# Nanobody against an HPt domain-containing protein from Aspergillus: interface notebook

Target, HPt domain-containing protein (Aspergillus): MAEETFEKKLRKLPSDAVDLETFYEIVYMDDDDSHAYSAEIVYGFFSQAEESFKEIDEALKQKELGVIVKTAKFLEGSSQTLGLSKVTDGLLKIQDDCNKQIEDGNEELDSFLERIMKALKSVKADYSVVKGAFKEVYDIEDDEEDDEDN

Starting nanobody: QVQLQESGGGLVQAGSSLRLACAATGSLFRYMSLGWYRQAPGKQRGMVAIISVIGKTEYADSVKGRFTISRDNAKNTVYLQMNSLKPEDTATYYCHAERVYLAGGGVVEDHYWGQGTQVTVSS

Structure prediction before any mutation:
Amino acid sequence: MAEETFEKKLRKLPSDAVDLETFYEIVYMDDDDSHAYSAEIVYGFFSQAEESFKEIDEALKQKELGVIVKTAKFLEGSSQTLGLSKVTDGLLKIQDDCNKQIEDGNEELDSFLERIMKALKSVKADYSVVKGAFKEVYDIEDDEEDDEDN
Amino acid sequence: QVQLQESGGGLVQAGSSLRLACAATGSLFRYMSLGWYRQAPGKQRGMVAIISVIGKTEYADSVKGRFTISRDNAKNTVYLQMNSLKPEDTATYYCHAERVYLAGGGVVEDHYWGQGTQVTVSS
Repeated sequence: MAEETFEKKLRKLPSDAVDLETFYEIVYMDDDDSHAYSAEIVYGFFSQAEESFKEIDEALKQKELGVIVKTAKFLEGSSQTLGLSKVTDGLLKIQDDCNKQIEDGNEELDSFLERIMKALKSVKADYSVVKGAFKEVYDIEDDEEDDEDN
Repeated sequence: QVQLQESGGGLVQAGSSLRLACAATGSLFRYMSLGWYRQAPGKQRGMVAIISVIGKTEYADSVKGRFTISRDNAKNTVYLQMNSLKPEDTATYYCHAERVYLAGGGVVEDHYWGQGTQVTVSS
């Protein structure tokens, strides 16, 4: 069974979405050449992201800007530590826009929330790209598209 | 949050096989490392087998070649196939799941345990 080296797979991560120098700090935590520990951390981030996206979606429905800011800040910290540049930047923009709306309230609330909803969709798209790339790095079977219990 | 339920235990003769299953609730199963642990009366709980998010397995020396751990993410289930059972394998078997993630500038580990299933191997 011929497989690419782990280093070769890492270099295929999209450089505009993943800062590889930053991500190497996570890889250095690995105990051995299986890289199971860094994989566990990356998959732990997937669980954080999907829980956070659900929380932000609910906060949008409830018009709770403070919850949006708090949840986005939490996920942004984790995404920054992994080097996820686009996800991090999108979460920062959502936080900044929500904080400005809280302070000034200069945009009609429903229009503002629609704009945040679109920004969140963009973050989710960037996340999906990164998730797919990491699944290839770690050679994990993608059972989201083939799983009939969606 | 995550609940684990074991099944498949019982009383069997030495040399027999059993297959344990552990079903998990929720959507986080595929993001977790999974394992089987066992505890005999008067002994500490010990690792039997673990399987990582990437499918890497580890086994206690006493079960290597006889036991196999596997996972089915579509069914939210982890299995332990136990072959060539010995009286020394008699124990309560516990399912375990672990979630590791980044928070507060550090690594956080969440651990989840099932209630256990009894395996008794008579000579």

Structures and outcomes alike are computed: each verdict reflects how a prediction model rates the modelled interface, and nothing here is measured in an assay. Residues are numbered sequentially along each chain as shown.

## The CDR3 stretch from 98 to 109

Round 1 makes three substitutions in CDR3: E98Y, R99H and V100N. Applied together to this binder, they are predicted to yield a much looser binder of the target, so the starting design remains the parent. In the parent, the binder's Glu98 sits near the target's Glu40, an unfavorable pairing of like charges. Arg99 hydrogen-bonds to the target's Ser47 and forms a salt bridge with its Glu51, while Val100 packs against Glu40. With all three changed, the model finds no placement it trusts, so no new contacts can be read. Histidine is a weaker positive partner than arginine, which may contribute, but the three effects cannot be separated.

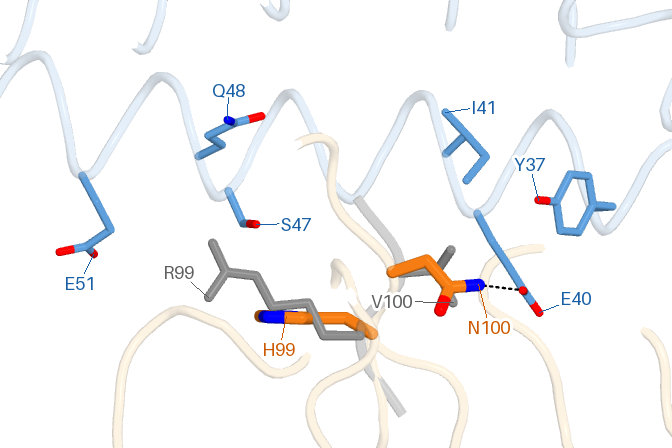
Close-up of V100N and R99H, with old side chains in gray, new ones in orange, and the target's Tyr37, Glu40, Ile41, Ser47, Gln48 and Glu51 in blue. Only one of the repeated predictions is pictured each time, with dashes for its possible hydrogen bonds; some don't hold up in repeat predictions, and the text doesn't count them.

Round 2 pairs V100A with E109F, both in CDR3. On this prediction, the pair would make binding stronger, and both substitutions are carried into the new parent. Ala100 still packs on the target's Glu40 and now reaches Ile41 as well. At 109, the old glutamate only grazes the target's Tyr37, whereas Phe109 packs on both Tyr37 and Glu40. Elsewhere, the binder's Tyr101 gains Phe74 but gives up Gly44, and Leu102 trades Thr81 for Phe45. An uncharged aromatic ring plausibly suits this spot better than an acid beside Glu40, though the round does not show which substitution matters more.

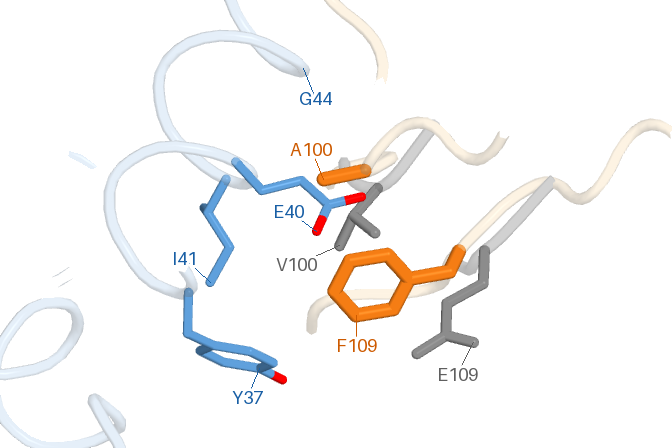
Close-up of V100A and E109F beside the target's Tyr37, Glu40, Ile41 and Gly44.

## CDR1 and the tip of CDR3

Round 3 tries S33T in CDR1. It has essentially no effect on predicted binding, and the parent stays as it is. Ser33 hydrogen-bonds to the target's Glu40, and Thr33 does the same. Both residues carry a hydroxyl group, which probably explains why the model sees so little difference.

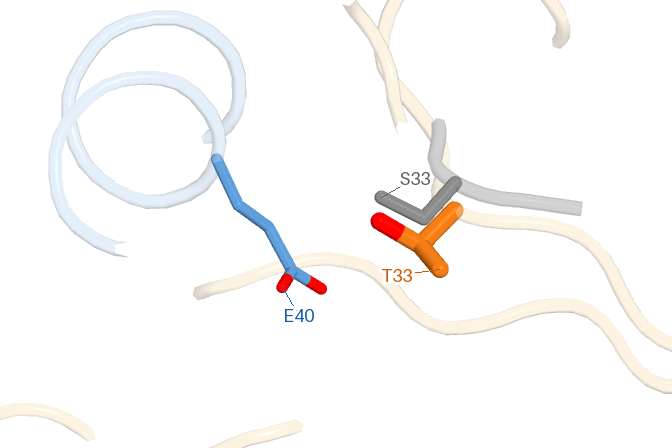
Close-up of S33T beside the target's Glu40.

Round 4 combines R30F in CDR1 with L102H in CDR3. Grafting the two onto the parent loosens its predicted grip on the target by a wide margin, and neither is kept. Arg30 lies near the target's Lys131, where like charges should repel. Leu102 is far more engaged: it packs on the target's Ile41, Phe45, Ser78 and Leu82, and its backbone hydrogen-bonds to Gln48 and Ser78. The variant has no placement the model trusts. Putting a polar histidine among largely greasy neighbors is a likely problem, but R30F came along with it and may share the blame.

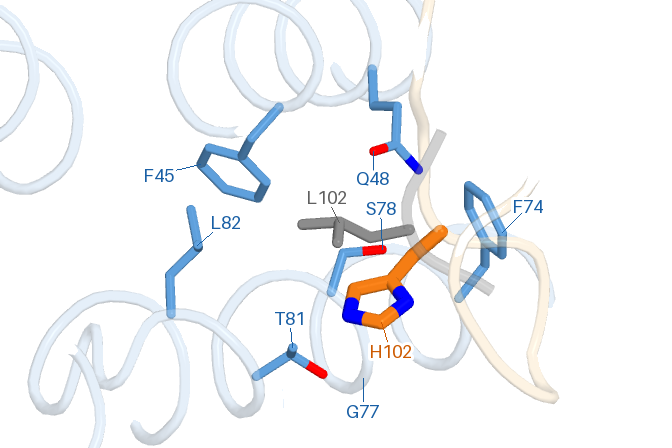
Close-up of L102H, with the variant laid onto the earlier design's pose, near the target's Phe45, Gln48, Phe74, Gly77, Ser78, Thr81 and Leu82.

Round 5 returns to position 30 with R30E alone. Applied to this binder, it yields a tighter binder of the target in the model's estimate, and Glu30 joins the parent. Arg30 faced the like charge of the target's Lys131. Glu30 makes only marginal contact with the target's Tyr43 and Lys135, so the gain does not come from a large new contact surface. The simplest inference is electrostatic: a negative side chain suits a patch containing Lys131 and Lys135 better than a positive one.

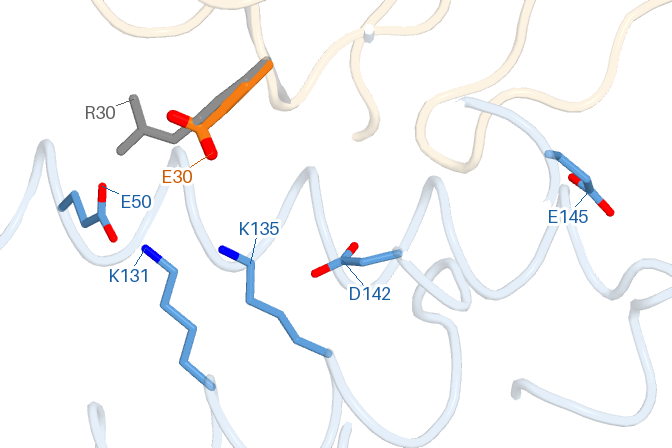
Close-up of R30E near the target's Glu50, Lys131, Lys135, Asp142 and Glu145.

## Charges across the three loops

Round 6 changes one residue in each loop: Y31E in CDR1, K56S in CDR2 and E98N in CDR3. On this prediction, the trio would make binding much weaker, and the parent is retained. Before the change, Tyr31 packs on the target's Tyr43, Phe46, Ser47 and Glu50 and hydrogen-bonds to Glu50 and Lys131. Lys56 forms a salt bridge with the target's Asp32 and packs on Ser34. In the variant, the nanobody settles in a different pose: Glu31 merely skims the target's Met29, Asn98 packs on that same residue, and Ser56 has no lasting contact. Losing an aromatic anchor and a charge pair together could explain the shift, but the round does not divide the damage among the three.

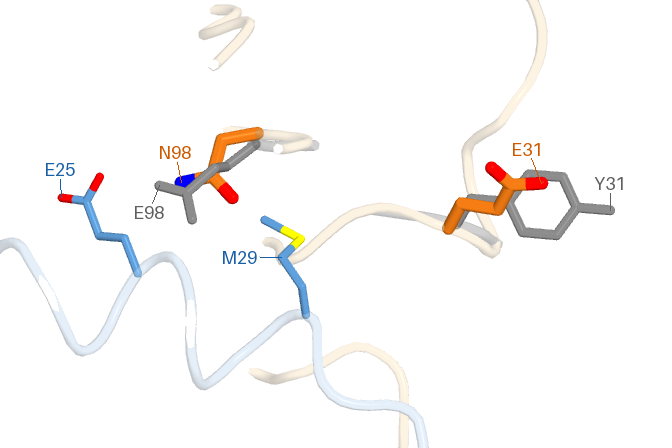
Close-up of Y31E and E98N, with the old binder laid onto the new pose, near the target's Glu25 and Met29.

Round 7 brings together S33T, E98R and G106E. The three improve predicted binding, and all are carried forward. Thr33 keeps the hydrogen bond to the target's Glu40, as it did when tried alone. At 98, the picture reverses: Glu98 sat against the like charge of Glu40, and Arg98 forms a salt bridge with it. Position 106 has no lasting target contact before or after. Nearby, Ala100 loses Ile41, and Leu102 swaps Phe45 for Thr81. The new charge pair is the most natural explanation, though G106E was never tested separately.

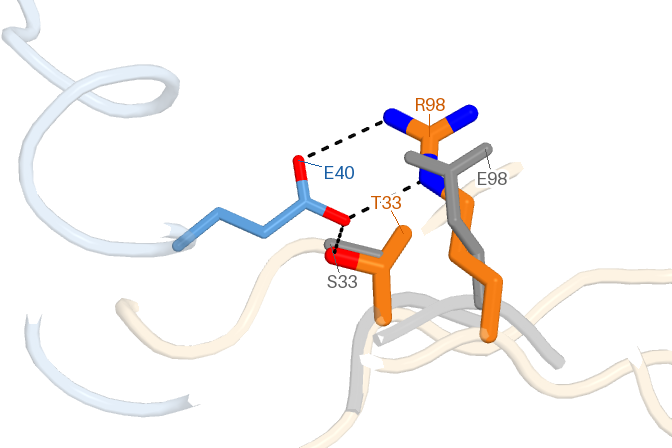
Close-up of E98R and S33T beside the target's Glu40.

## Arg99, Tyr101 and Val53

Round 8 replaces two CDR3 residues with greasy ones, R99F and Y101I. Grafting them onto the parent loosens its predicted grip on the target, and the parent is unchanged. Arg99 had packed on and hydrogen-bonded to the target's Ser47 while forming a salt bridge with Glu51; Phe99 only brushes Ser47. Tyr101 had packed on the target's Gln48 and Phe74; Ile101 scarcely reaches Gln48. Phenylalanine cannot answer the charge of Glu51, a probable part of the loss, but Y101I also gives up contact.

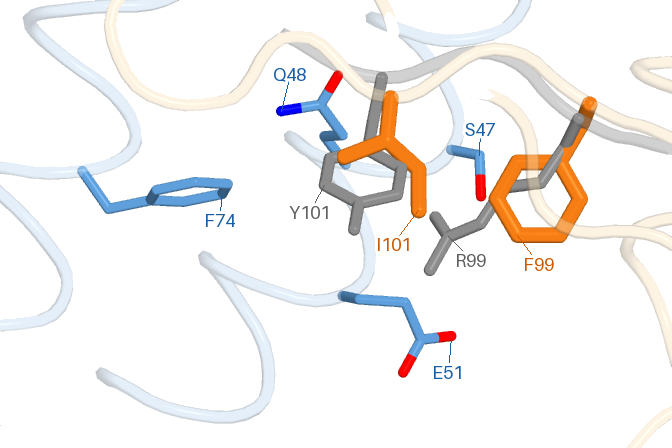
Close-up of R99F and Y101I near the target's Ser47, Gln48, Glu51 and Phe74.

Round 9 enlarges two side chains, V53F in CDR2 and Y101W in CDR3. Applied to this binder, they are predicted to yield a much looser binder of the target, and neither is adopted. Locally, little seems wrong. Phe53 keeps Val53's packing on the target's Ala39 and Tyr43 and adds Glu40 and Ile140, while Trp101 still packs on Gln48 and Phe74. The losses are in CDR1, where Leu28 leaves the target's Glu51, and Tyr31 drops its packing on Phe46 and its hydrogen bond to Glu50. The added bulk may disturb those neighbors, but the contacts do not fully account for so large a fall.

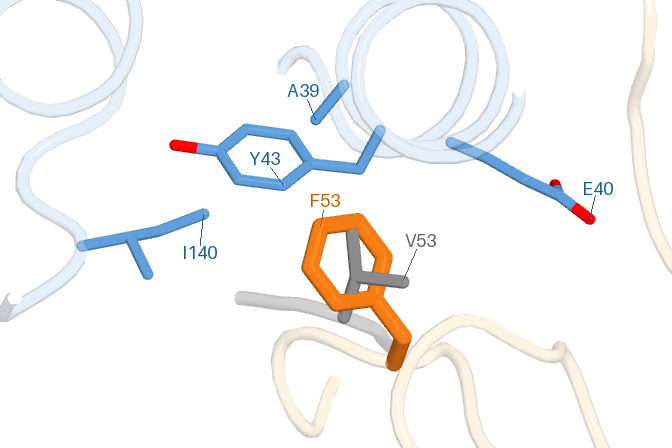
Close-up of V53F near the target's Ala39, Glu40, Tyr43 and Ile140.

## Position 33 and its neighbor 109

Round 10 pairs T33S with F109Y. On this prediction, they would make binding no different to any meaningful degree, and the parent stands. Ser33 preserves the hydrogen bond to the target's Glu40. Phe109 packs on Glu40, while Tyr109 touches Glu40 and Tyr37 only lightly. Both residues at 109 are aromatic, which fits the similar result.

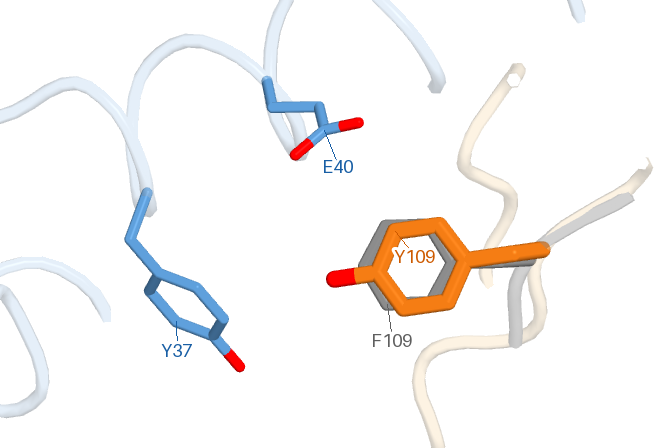
Close-up of F109Y beside the target's Tyr37 and Glu40.

Round 11 tests T33K. It has almost no effect on predicted binding, and Thr33 remains in the parent. The hydrogen bond to the target's Glu40 gives way to packing by Lys33 on the same residue, and the binder's Val53 also comes to pack there. A positive residue near an acid might be expected to help, but the model shows no salt bridge here, and Arg98 already pairs with Glu40.

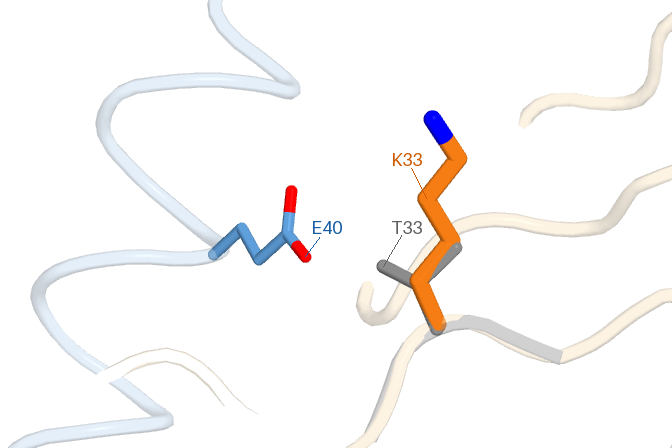
Close-up of T33K beside the target's Glu40.

## CDR2 and position 100

Round 12 combines I54L and K56I in CDR2 with A100K in CDR3. Grafting them onto the parent greatly loosens its predicted grip on the target, so all three are dropped. Leu54 exchanges the target's Ala36 for Ala39 and Ile140 while keeping Tyr138. Ile56 packs on Ile140 but forfeits Lys56's salt bridge with Asp32 and its packing on Ser34. Lys100 gains a salt bridge with Glu40 and packs on Tyr37, Glu40 and Ile41. Meanwhile, Leu102 loses its backbone hydrogen bond to Gln48 and its packing on Ser78. The lost charge pair at 56 is a plausible contributor, but no single substitution can be singled out.

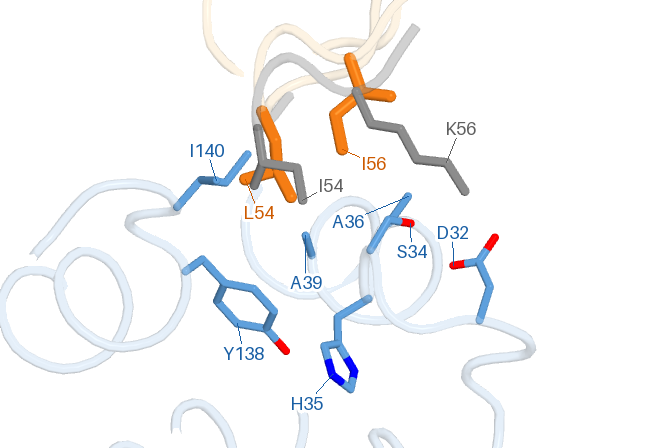
Close-up of I54L and K56I near the target's Asp32, Ser34, His35, Ala36, Ala39, Tyr138 and Ile140.

Round 13 takes position 100 alone, with A100S. Applied to this binder, it yields a predicted binder roughly equivalent to the parent, which is kept. Ala100 packs on the target's Glu40; Ser100 instead uses its side chain to hydrogen-bond to the backbone of that residue. Both side chains are small, and the model treats the two kinds of contact as interchangeable.

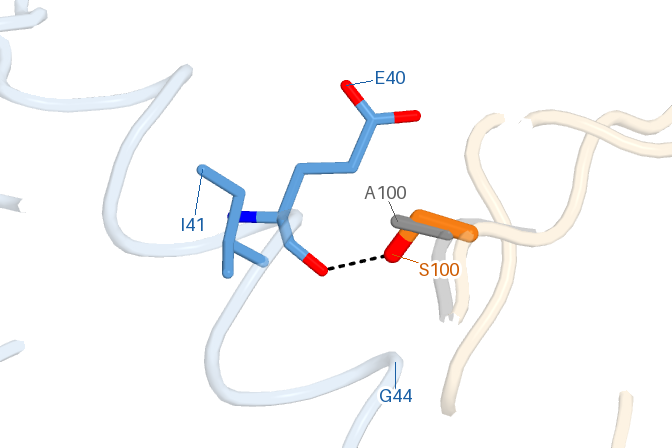
Close-up of A100S near the target's Glu40, Ile41 and Gly44.

## Arg99 and the CDR1 edge

Round 14 isolates position 99 with R99Y. On this prediction, it would make binding weaker, and Arg99 stays. Tyr99 retains both the hydrogen bond to the target's Ser47 and the packing on it, but the salt bridge with Glu51 disappears. In CDR1, Leu28 loses Ser47 and Glu51, and Tyr31 loses its packing on Glu50. New packing by Val53 on Glu40 and by Ile54 on Ala39 does not make up for this. Tyrosine is neutral, so the missing charge pair is the likeliest reason.

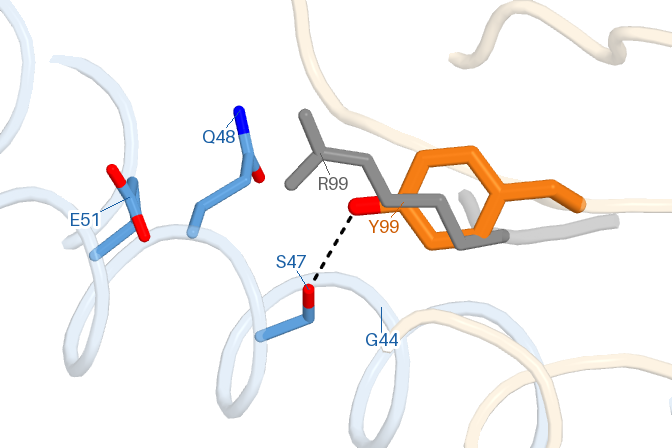
Close-up of R99Y near the target's Gly44, Ser47, Gln48 and Glu51.

Round 15 tries T33N. It has no appreciable effect on predicted binding, and the parent carries on. Asn33 hydrogen-bonds to the target's Glu40, as Thr33 does, and also packs on it. The extra contact brings no visible benefit.

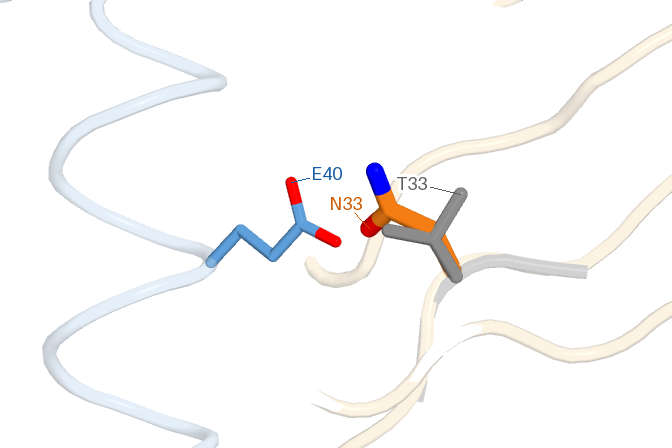
Close-up of T33N beside the target's Glu40.

Round 16 strips a CDR1 side chain with L28G. Grafting it onto the parent leaves its predicted grip on the target about the same, and Leu28 is retained. Leu28 packs on the target's Ser47 and Glu51; Gly28 has no lasting contact. That packing therefore seems to add little in the model.

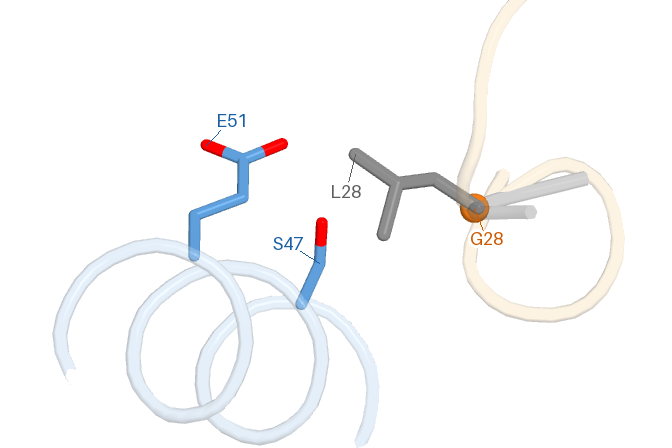
Close-up of L28G beside the target's Ser47 and Glu51.

## The finished interface

The best design is the parent set in round 7. It carries R30E, S33T, E98R, V100A, G106E and E109F, and is predicted to bind far more strongly than the starting nanobody. In its final model, which is a confident one, Glu30 forms a salt bridge with the target's Lys135.

Final nanobody: QVQLQESGGGLVQAGSSLRLACAATGSLFEYMTLGWYRQAPGKQRGMVAIISVIGKTEYADSVKGRFTISRDNAKNTVYLQMNSLKPEDTATYYCHARRAYLAGGEVVFDHYWGQGTQVTVSS

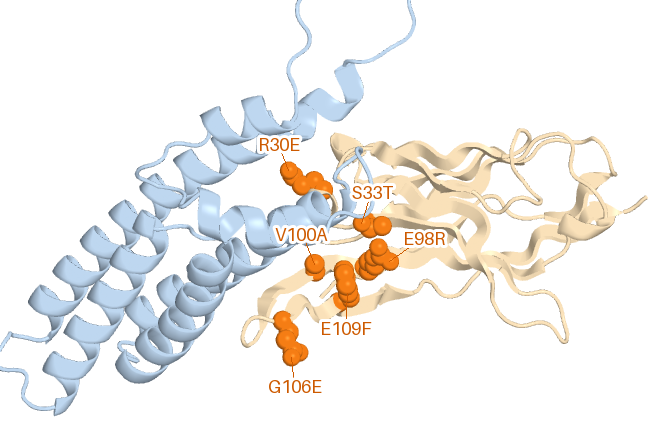
The whole final complex, with the target in pale blue, the binder in pale orange, and the side chains that differ from the start as orange spheres.

## What this target wants from a binder

The predictions favor matching charges first. Position 99 has the clearest case: arginine pairs with the target's Glu51, and tyrosine alone is predicted to weaken binding. Position 30 favors an acid facing Lys131 and Lys135. Position 98 appears to favor arginine against Glu40, and position 56 lysine against Asp32, though both were tested only in combinations.

Leu102 and Tyr101 in CDR3, and Tyr31 in CDR1, supply much of the remaining contact. The predictions favor keeping a greasy side chain at 102 and tyrosine at 101 and 31, with the caution that every change there came with others. The same doubt covers enlarging Val53 or reshaping Ile54.

Other positions are forgiving. Serine, threonine, asparagine and lysine all perform alike at 33, alanine and serine do so at 100, and position 28 tolerates even glycine. At 109, phenylalanine and tyrosine look comparable. What the predictions advise against is placing like charges together, giving up the Arg99 salt bridge, or assuming that more contacts mean stronger binding.